Scientist: A leucine sits midway along a strand near the target's C-terminus, where the antibody's heavy-chain CDR-H3 lies alongside it. The target is an iron-sulfur cluster biosynthesis family protein from Anoxybacillus, possibly a single domain of it.

The target sequence: MIITNEAKEALKEILKEYGKTGIRFSAADNTPVALSLDAPEATDRVEIINGIQVAMDEQALVLLEQVTLDVEETEEGLQLVLVGG

The starting Fv: VH: QVQLQESGPGLVKPSETLSLTCTVSGFSIRGSYWSWIRQPPGKGLEWIGYIHSSGSTNFHSPLKSRVTISVDTSKNQFSLKLSSVTAADTAVYYCAKIGFFYYIGGPPSAYFEYWGQGTLVTVSS VL: DIQMTQSPSSLSASVGDRVTITCRASENIGYTLAWYQQKQGKAPKLLLYAVDRLADGVPSRFSGSGSGTDYTLTISSLQPEDFATYFCQHAYYGTFTFGQGTKLEIK

Predicted structure:
Amino acid sequence: MIITNEAKEALKEILKEYGKTGIRFSAADNTPVALSLDAPEATDRVEIINGIQVAMDEQALVLLEQVTLDVEETEEGLQLVLVGG
Amino acid sequence: QVQLQESGPGLVKPSETLSLTCTVSGFSIRGSYWSWIRQPPGKGLEWIGYIHSSGSTNFHSPLKSRVTISVDTSKNQFSLKLSSVTAADTAVYYCAKIGFFYYIGGPPSAYFEYWGQGTLVTVSS
Amino acid sequence: DIQMTQSPSSLSASVGDRVTITCRASENIGYTLAWYQQKQGKAPKLLLYAVDRLADGVPSRFSGSGSGTDYTLTISSLQPEDFATYFCQHAYYGTFTFGQGTKLEIK
Repeated sequence: MIITNEAKEALKEILKEYGKTGIRFSAADNTPVALSLDAPEATDRVEIINGIQVAMDEQALVLLEQVTLDVEETEEGLQLVLVGG
Repeated sequence: QVQLQESGPGLVKPSETLSLTCTVSGFSIRGSYWSWIRQPPGKGLEWIGYIHSSGSTNFHSPLKSRVTISVDTSKNQFSLKLSSVTAADTAVYYCAKIGFFYYIGGPPSAYFEYWGQGTLVTVSS
Repeated sequence: DIQMTQSPSSLSASVGDRVTITCRASENIGYTLAWYQQKQGKAPKLLLYAVDRLADGVPSRFSGSGSGTDYTLTISSLQPEDFATYFCQHAYYGTFTFGQGTKLEIK
């Protein structure tokens, strides 16, 4: 997984605002992976990626191997996006 | 640069199994989704199925009972087997790499980012 | 499954024309739409994904728009190399559906 510098800066502001130390990816019903600010679970893989602590459950770890986390400006503000295959 | 190349027999007899291999170069097959698509001569495109390098698969429902897709990460290849073929299975067969884009929390926009050149398979008695 | 219906089935236009091709989904698909160009005897090539995002190396004369069930591919100034068949495509939870194609002939 890659985190862009733009996404890193956006994430640092979010983590500061909510008083959290990292992000967590997990499998979800209506999207391949969901992002939360929850603490890592016991079975997660935890990595530091571009200075961001990232926890991934087993399914997310596989899905995110070749994926970039980026940020995009929309009419509704900055939104986090996943790009890859 | 990602490059995909289909290989396998161009002629298959009715009731036999069509078998194709896609060789991927310029990119590791690991961690990505890989797909087979076909096009009967002069007709549109039909998705067959995909595999993630972890072994997870999904298939076009009408073909599901006849399709096997597998991956060999050590050779950087994935393959298609289509059993019990008929003349209706005559088509150009493409392999492709699936790309995706989505906003966090939204549905994925999935698409075929890179394609092989295609190989014609004729089913003839 | 969701059906993708393209119109027109074929189209003739001159170099320099503005061309639009329509894709209609049988239900709301949001931004989950891609467009492909296929020249005679060649593999399809990705043009656009997520409705309006240009794939790498695609000229800016290609653009996409739409939402809900109705989507368009636009070529702002048709070039001789744009003579091809165009397909729309949708994916829903790991299943893929193509439109039937629109053949663009240069007049």

Colleague: All the structures and binding outcomes here are computational estimates, and none has been measured. Numbering runs sequentially along each chain, and residues without a heavy-chain or light-chain label belong to the target.

Scientist: Take heavy-chain Y33H+Y102E+Y103D. Those tyrosines touch, respectively, L63; P32 and L82; and T74, Q79 and V81. How does binding change?

Colleague: Predicted binding erodes sharply, and the mutant has no reliable placement. Putting acids against a largely nonpolar strand is probably costly, though no single substitution can be blamed.

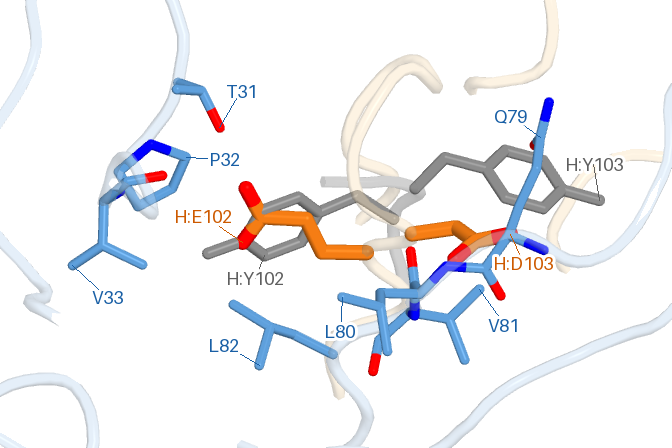
Heavy-chain Y102E+Y103D overlaid on the earlier pose near P32, V81 and L82, with old side chains gray, new ones orange and target residues blue. Only one of the repeated predictions is pictured each time, with dashes for its possible hydrogen bonds; a bond that most other predictions lack is treated as absent in the text.

Scientist: Light-chain Y93 rests against N30. Does Y93T gain or lose affinity against the baseline, our best design so far?

Colleague: Neither; predicted affinity is conserved. Threonine makes no lasting contact, so that loop interaction seems dispensable.

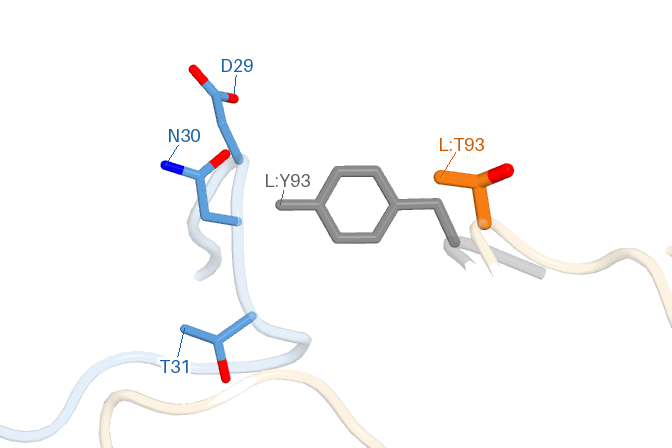
Light-chain Y93T near D29, N30 and T31.

Scientist: Does heavy-chain G31T+Y33W+Y103F improve recognition? The glycine grazes V62, E65, Q66 and G85, and the tyrosines sit as before.

Colleague: No, modelled recognition is essentially unaffected. Threonine meets E65, tryptophan keeps L63, and phenylalanine adds E72 to its predecessor's partners. Contacts lost elsewhere, including with V62 and N30, may offset any gains.

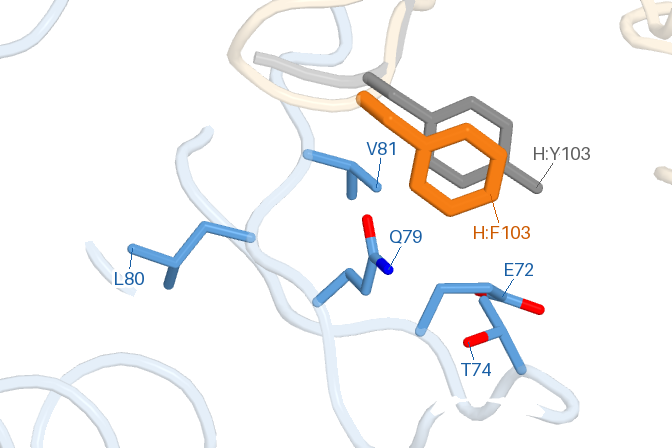
Heavy-chain Y103F near E72, T74, Q79 and V81.

Scientist: Heavy-chain R30 forms a salt bridge with E65 and a backbone hydrogen bond to Q66, while heavy-chain F101 covers E72, V81 and V83. How does R30L+F101E look?

Colleague: Poor; predicted binding deteriorates, and the pose is uncertain. Losing the salt bridge could hurt, as could placing an acid beside E72 and the valines.

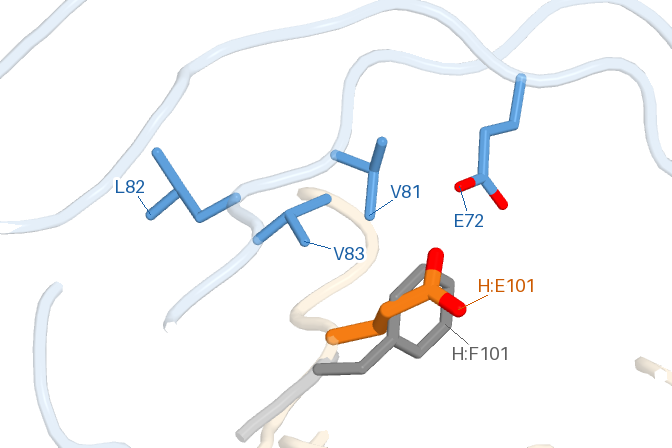
Heavy-chain F101E near E72, V81 and V83.

Scientist: Light-chain R53 makes a salt bridge with E72. How would you classify R53K?

Colleague: Affinity-enhancing in the prediction, so it becomes the baseline. Lysine keeps the bridge, and heavy-chain Y103 trades T74 for E72, while some packing on V62 and E65 disappears. The slimmer cation may leave that ring more room, but the contacts don't settle it.

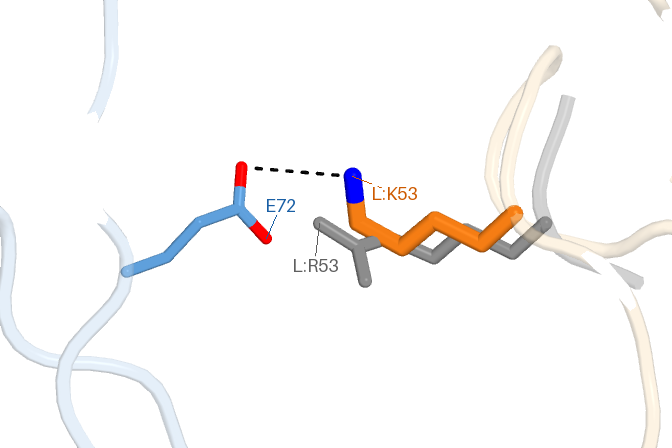
Light-chain R53K beside E72.

Scientist: Heavy-chain F100 lies against V67 and G84, pairing backbones with G84, and heavy-chain E113 skims G84 and G85. Does F100T+E113D bring stronger binding?

Colleague: Yes, stronger binding is predicted, and both substitutions carry forward. Threonine keeps the pairing and adds a side-chain hydrogen bond to G84's backbone, perhaps compensating for the lost ring. Aspartate only brushes G84, and heavy-chain F27 reaches G85.

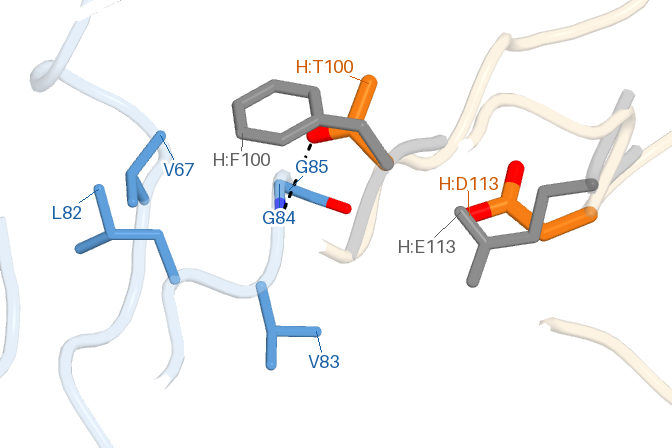
Heavy-chain F100T+E113D near V67, G84 and G85.

Scientist: With heavy-chain T100 hydrogen-bonded to G84, what does the reversal T100F do?

Colleague: It erodes predicted binding. The ring regains V67 but gives up the side-chain hydrogen bond, which seems more valuable in this background.

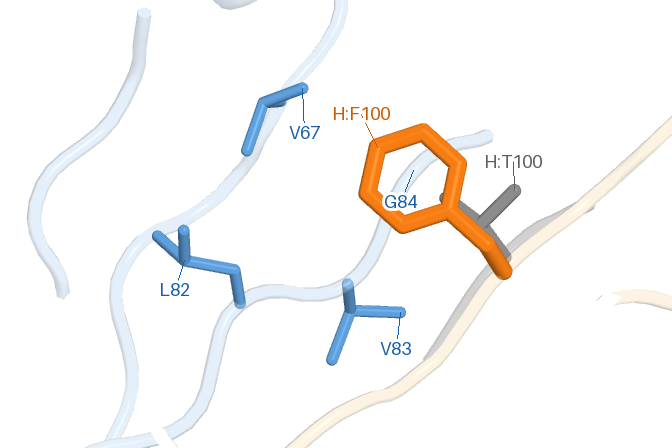
Heavy-chain T100F near V67 and G84.

Scientist: Now combine heavy-chain T100F+F101I with light-chain A91S. The threonine bonds to G84, the phenylalanine covers V81 and V83, and the alanine has no stable contact. Is affinity gained or lost?

Colleague: It gains predicted affinity and becomes the baseline. Heavy-chain F100 now reaches L82 as well as V67 and G84, isoleucine keeps both valines, and serine stays off the target. Heavy-chain H52 also picks up V62 and L63. A smaller neighbour may let the ring settle better, although the serine's contribution can't be separated out.

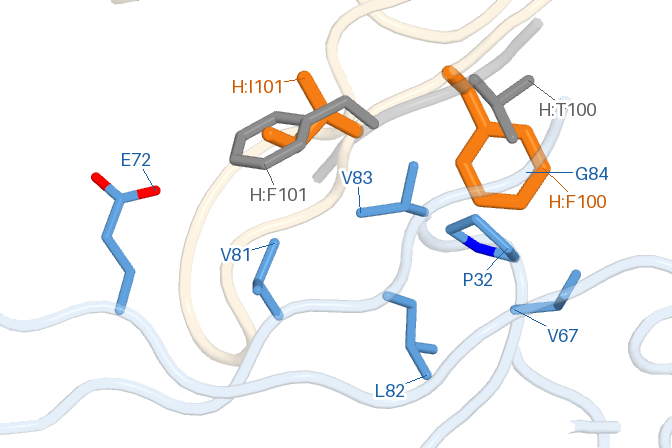
Heavy-chain T100F+F101I near V67, V81, L82, V83 and G84.

Scientist: Heavy-chain G31 just brushes V62, E65 and Q66. Does G31S improve recognition?

Colleague: No, predicted recognition holds steady. Serine leans on Q66, a contact that apparently adds little.

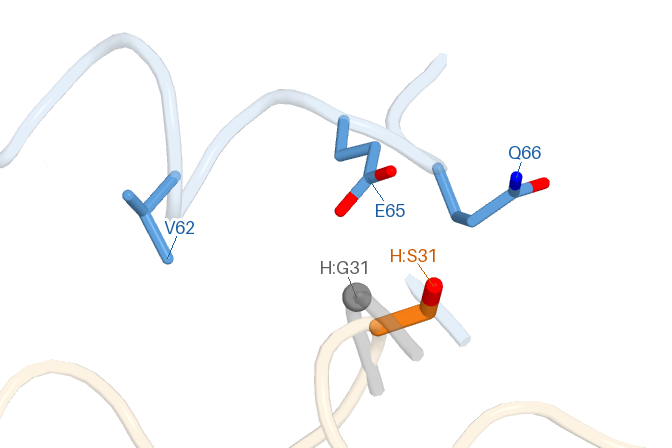
Heavy-chain G31S near V62, E65 and Q66.

Scientist: How does heavy-chain I101M look, given that the isoleucine spans V81 and V83?

Colleague: Poor; modelled binding declines. Methionine keeps V81 but misses V83, and light-chain Y93 leaves N30. A flexible, unbranched side chain may cover this patch less well.

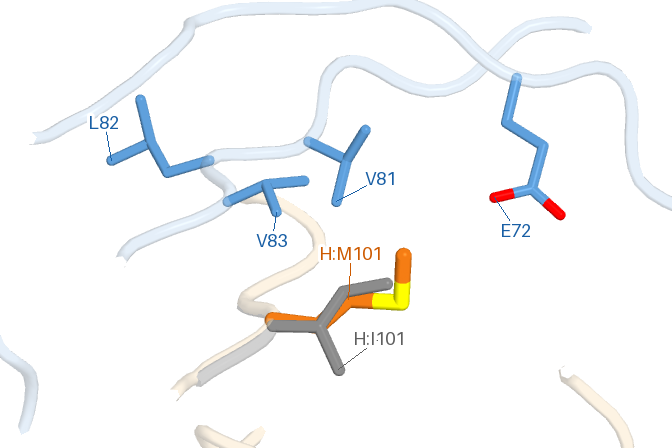
Heavy-chain I101M near V81 and V83.

Scientist: Heavy-chain Y103 hydrogen-bonds to E72 and lies against it, Q79 and V81, while heavy-chain Y111 grazes G84. Which class does Y103L+Y111N fall into?

Colleague: Affinity-reducing, by prediction. Leucine touches E72, T74 and V81 but loses Q79 and the hydrogen bond, and asparagine has no steady partner. Removing either ring could be responsible.

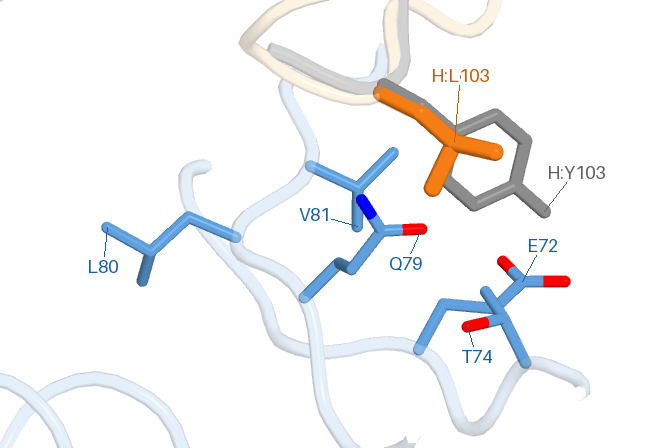
Heavy-chain Y103L near E72, T74, Q79 and V81.

Scientist: Heavy-chain S28 makes no regular contact with the target. Does S28F strengthen binding?

Colleague: No, predicted binding matches the baseline. The ring finds no partner either, so its bulk presumably goes unused.

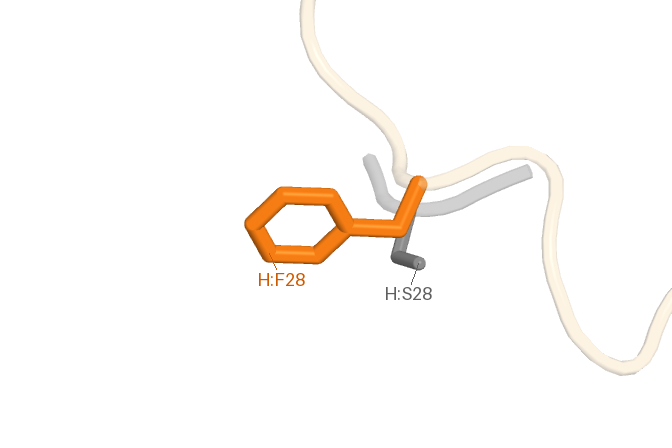
Heavy-chain S28F, with no target residue close enough to draw.

Scientist: What does heavy-chain G99S+I101V do? The glycine skims G84 and G85, and the isoleucine sits on V81 and V83.

Colleague: It leaves predicted binding about as it is. Serine stays at the margin, and valine keeps V83 but not V81. Set beside the methionine result, that suggests V83 is the more important contact for this position.

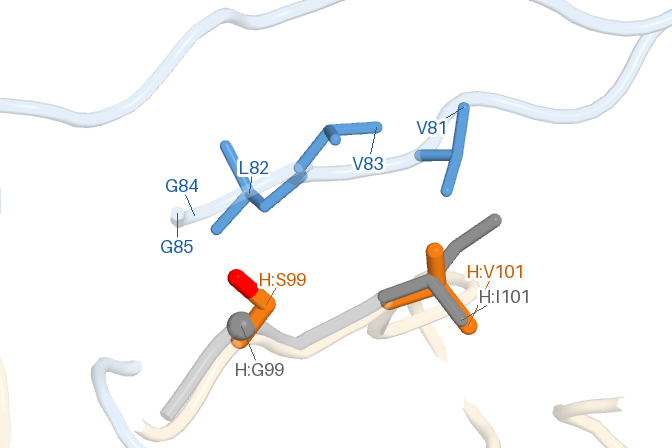
Heavy-chain G99S+I101V near V81, V83, G84 and G85.

Scientist: Does heavy-chain G31S+Y103M gain or lose affinity? The glycine borders V62, E65 and Q66, and the tyrosine engages E72, Q79 and V81.

Colleague: It loses predicted affinity. Serine again meets Q66, while methionine keeps Q79 and V81 but lets go of E72. Since G31S alone is neutral, the methionine is the likely cause. Phenylalanine is tolerated here in an earlier combination, so the ring may matter more than the hydroxyl.

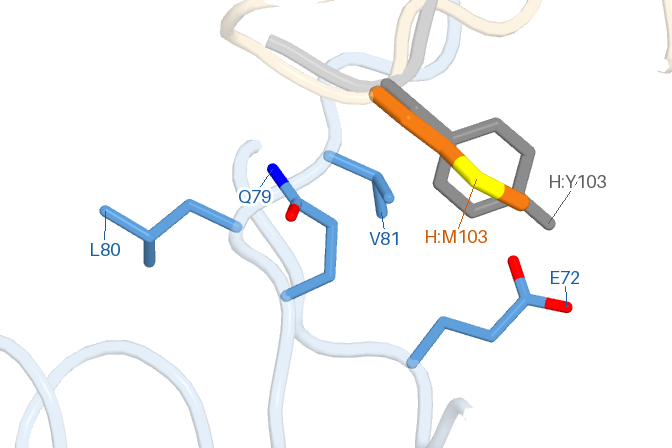
Heavy-chain Y103M near E72, Q79 and V81.

Scientist: Heavy-chain F27 lightly touches Q66 and G85, and heavy-chain R30 has its E65 salt bridge and Q66 backbone bond. Does F27N+R30H improve recognition?

Colleague: No, computed recognition is much the same. Asparagine has no lasting contact, while histidine packs against E65 and hydrogen-bonds to it. A polar partner seems to be enough there, even without a salt bridge.

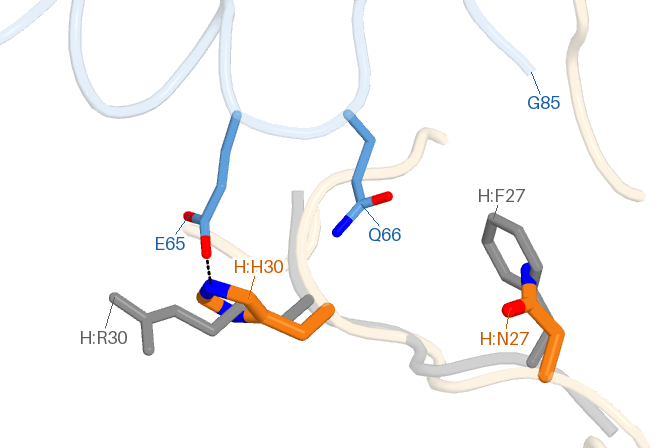
Heavy-chain F27N+R30H near E65, Q66 and G85.

Scientist: Heavy-chain I104 nestles against L35, L80 and L82 and pairs backbones with L80. How does I104K look?

Colleague: Very poor; predicted binding falls steeply. Lysine only grazes L35 and L80, the backbone bond is gone, and heavy-chain F100 loses L82. This leucine cluster probably cannot accommodate a charge, which costs both the packing and the strand pairing.

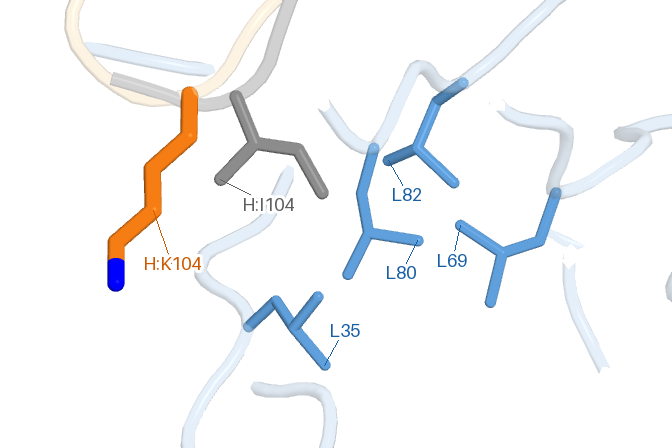
Heavy-chain I104K near L35, L80 and L82.

Scientist: How do you classify heavy-chain F100T+Y111T? The phenylalanine contacts V67, L82 and G84, with a backbone bond to G84, and the tyrosine brushes G84.

Colleague: Strongly affinity-reducing in the prediction, with no dependable pose. Threonine helps at heavy-chain position 100 in an earlier background, so either its new neighbours change its value or the tyrosine matters, perhaps by supporting the loop. Both mutants lacking that tyrosine fare worse, but neither isolates it.

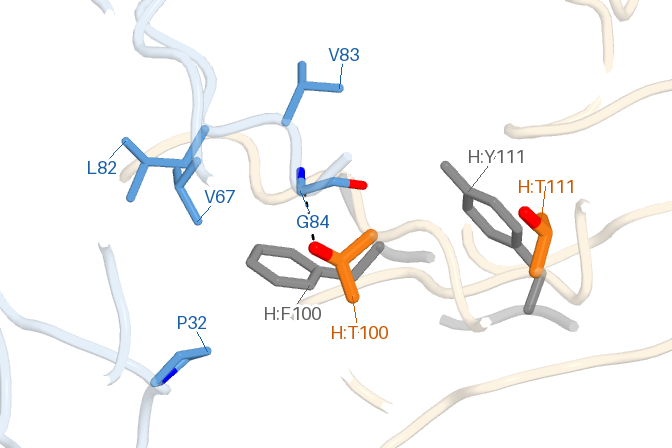
Heavy-chain F100T+Y111T near V67, L82 and G84.

Scientist: Which design comes out best overall?

Colleague: The one carrying heavy-chain F101I+E113D and light-chain R53K+A91S. It is predicted to bind far better than the start, with a confidently modelled interface.

Its sequence: VH: QVQLQESGPGLVKPSETLSLTCTVSGFSIRGSYWSWIRQPPGKGLEWIGYIHSSGSTNFHSPLKSRVTISVDTSKNQFSLKLSSVTAADTAVYYCAKIGFIYYIGGPPSAYFDYWGQGTLVTVSS VL: DIQMTQSPSSLSASVGDRVTITCRASENIGYTLAWYQQKQGKAPKLLLYAVDKLADGVPSRFSGSGSGTDYTLTISSLQPEDFATYFCQHSYYGTFTFGQGTKLEIK

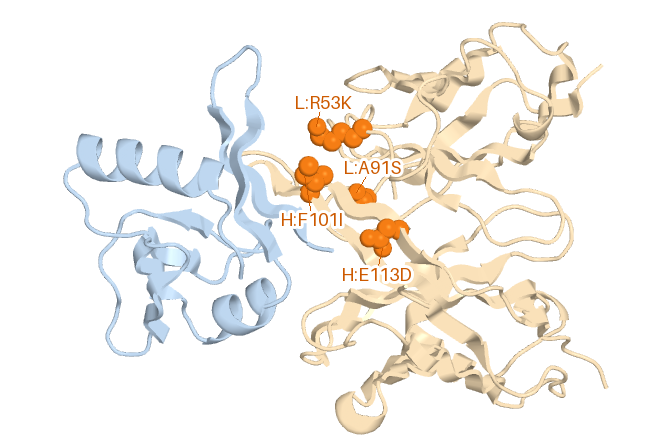
The final complex, with the target pale blue, the binder pale orange and side chains that differ from the start as orange spheres.

Scientist: So what does this target want from a binder?

Colleague: The predictions favor a CDR-H3 that pairs with the target strand, with backbone bonds from heavy-chain positions 100, 102 and 104 to G84, L82 and L80. Along that heavy-chain stretch, they favor isoleucine at 104 in the leucine cluster, an aromatic ring at 103 over Q79 and V81, and a branched hydrophobic residue at 101 reaching V83. Tyrosine at 102, against P32 and L82, is worth keeping, though it is never changed alone. Position 100 depends on context, with threonine preferred beside phenylalanine and phenylalanine present in the best design, beside isoleucine.

Around that core, they favor light-chain K53 opposite E72 and a hydrogen-bond donor at heavy-chain position 30 for E65. Peripheral sites such as heavy-chain 28 and 31 and light-chain 93 tolerate the changes tried. The predictions argue against charges on heavy-chain positions 101 to 104, against methionine at 101 or 103, and, more tentatively, against removing heavy-chain Y111.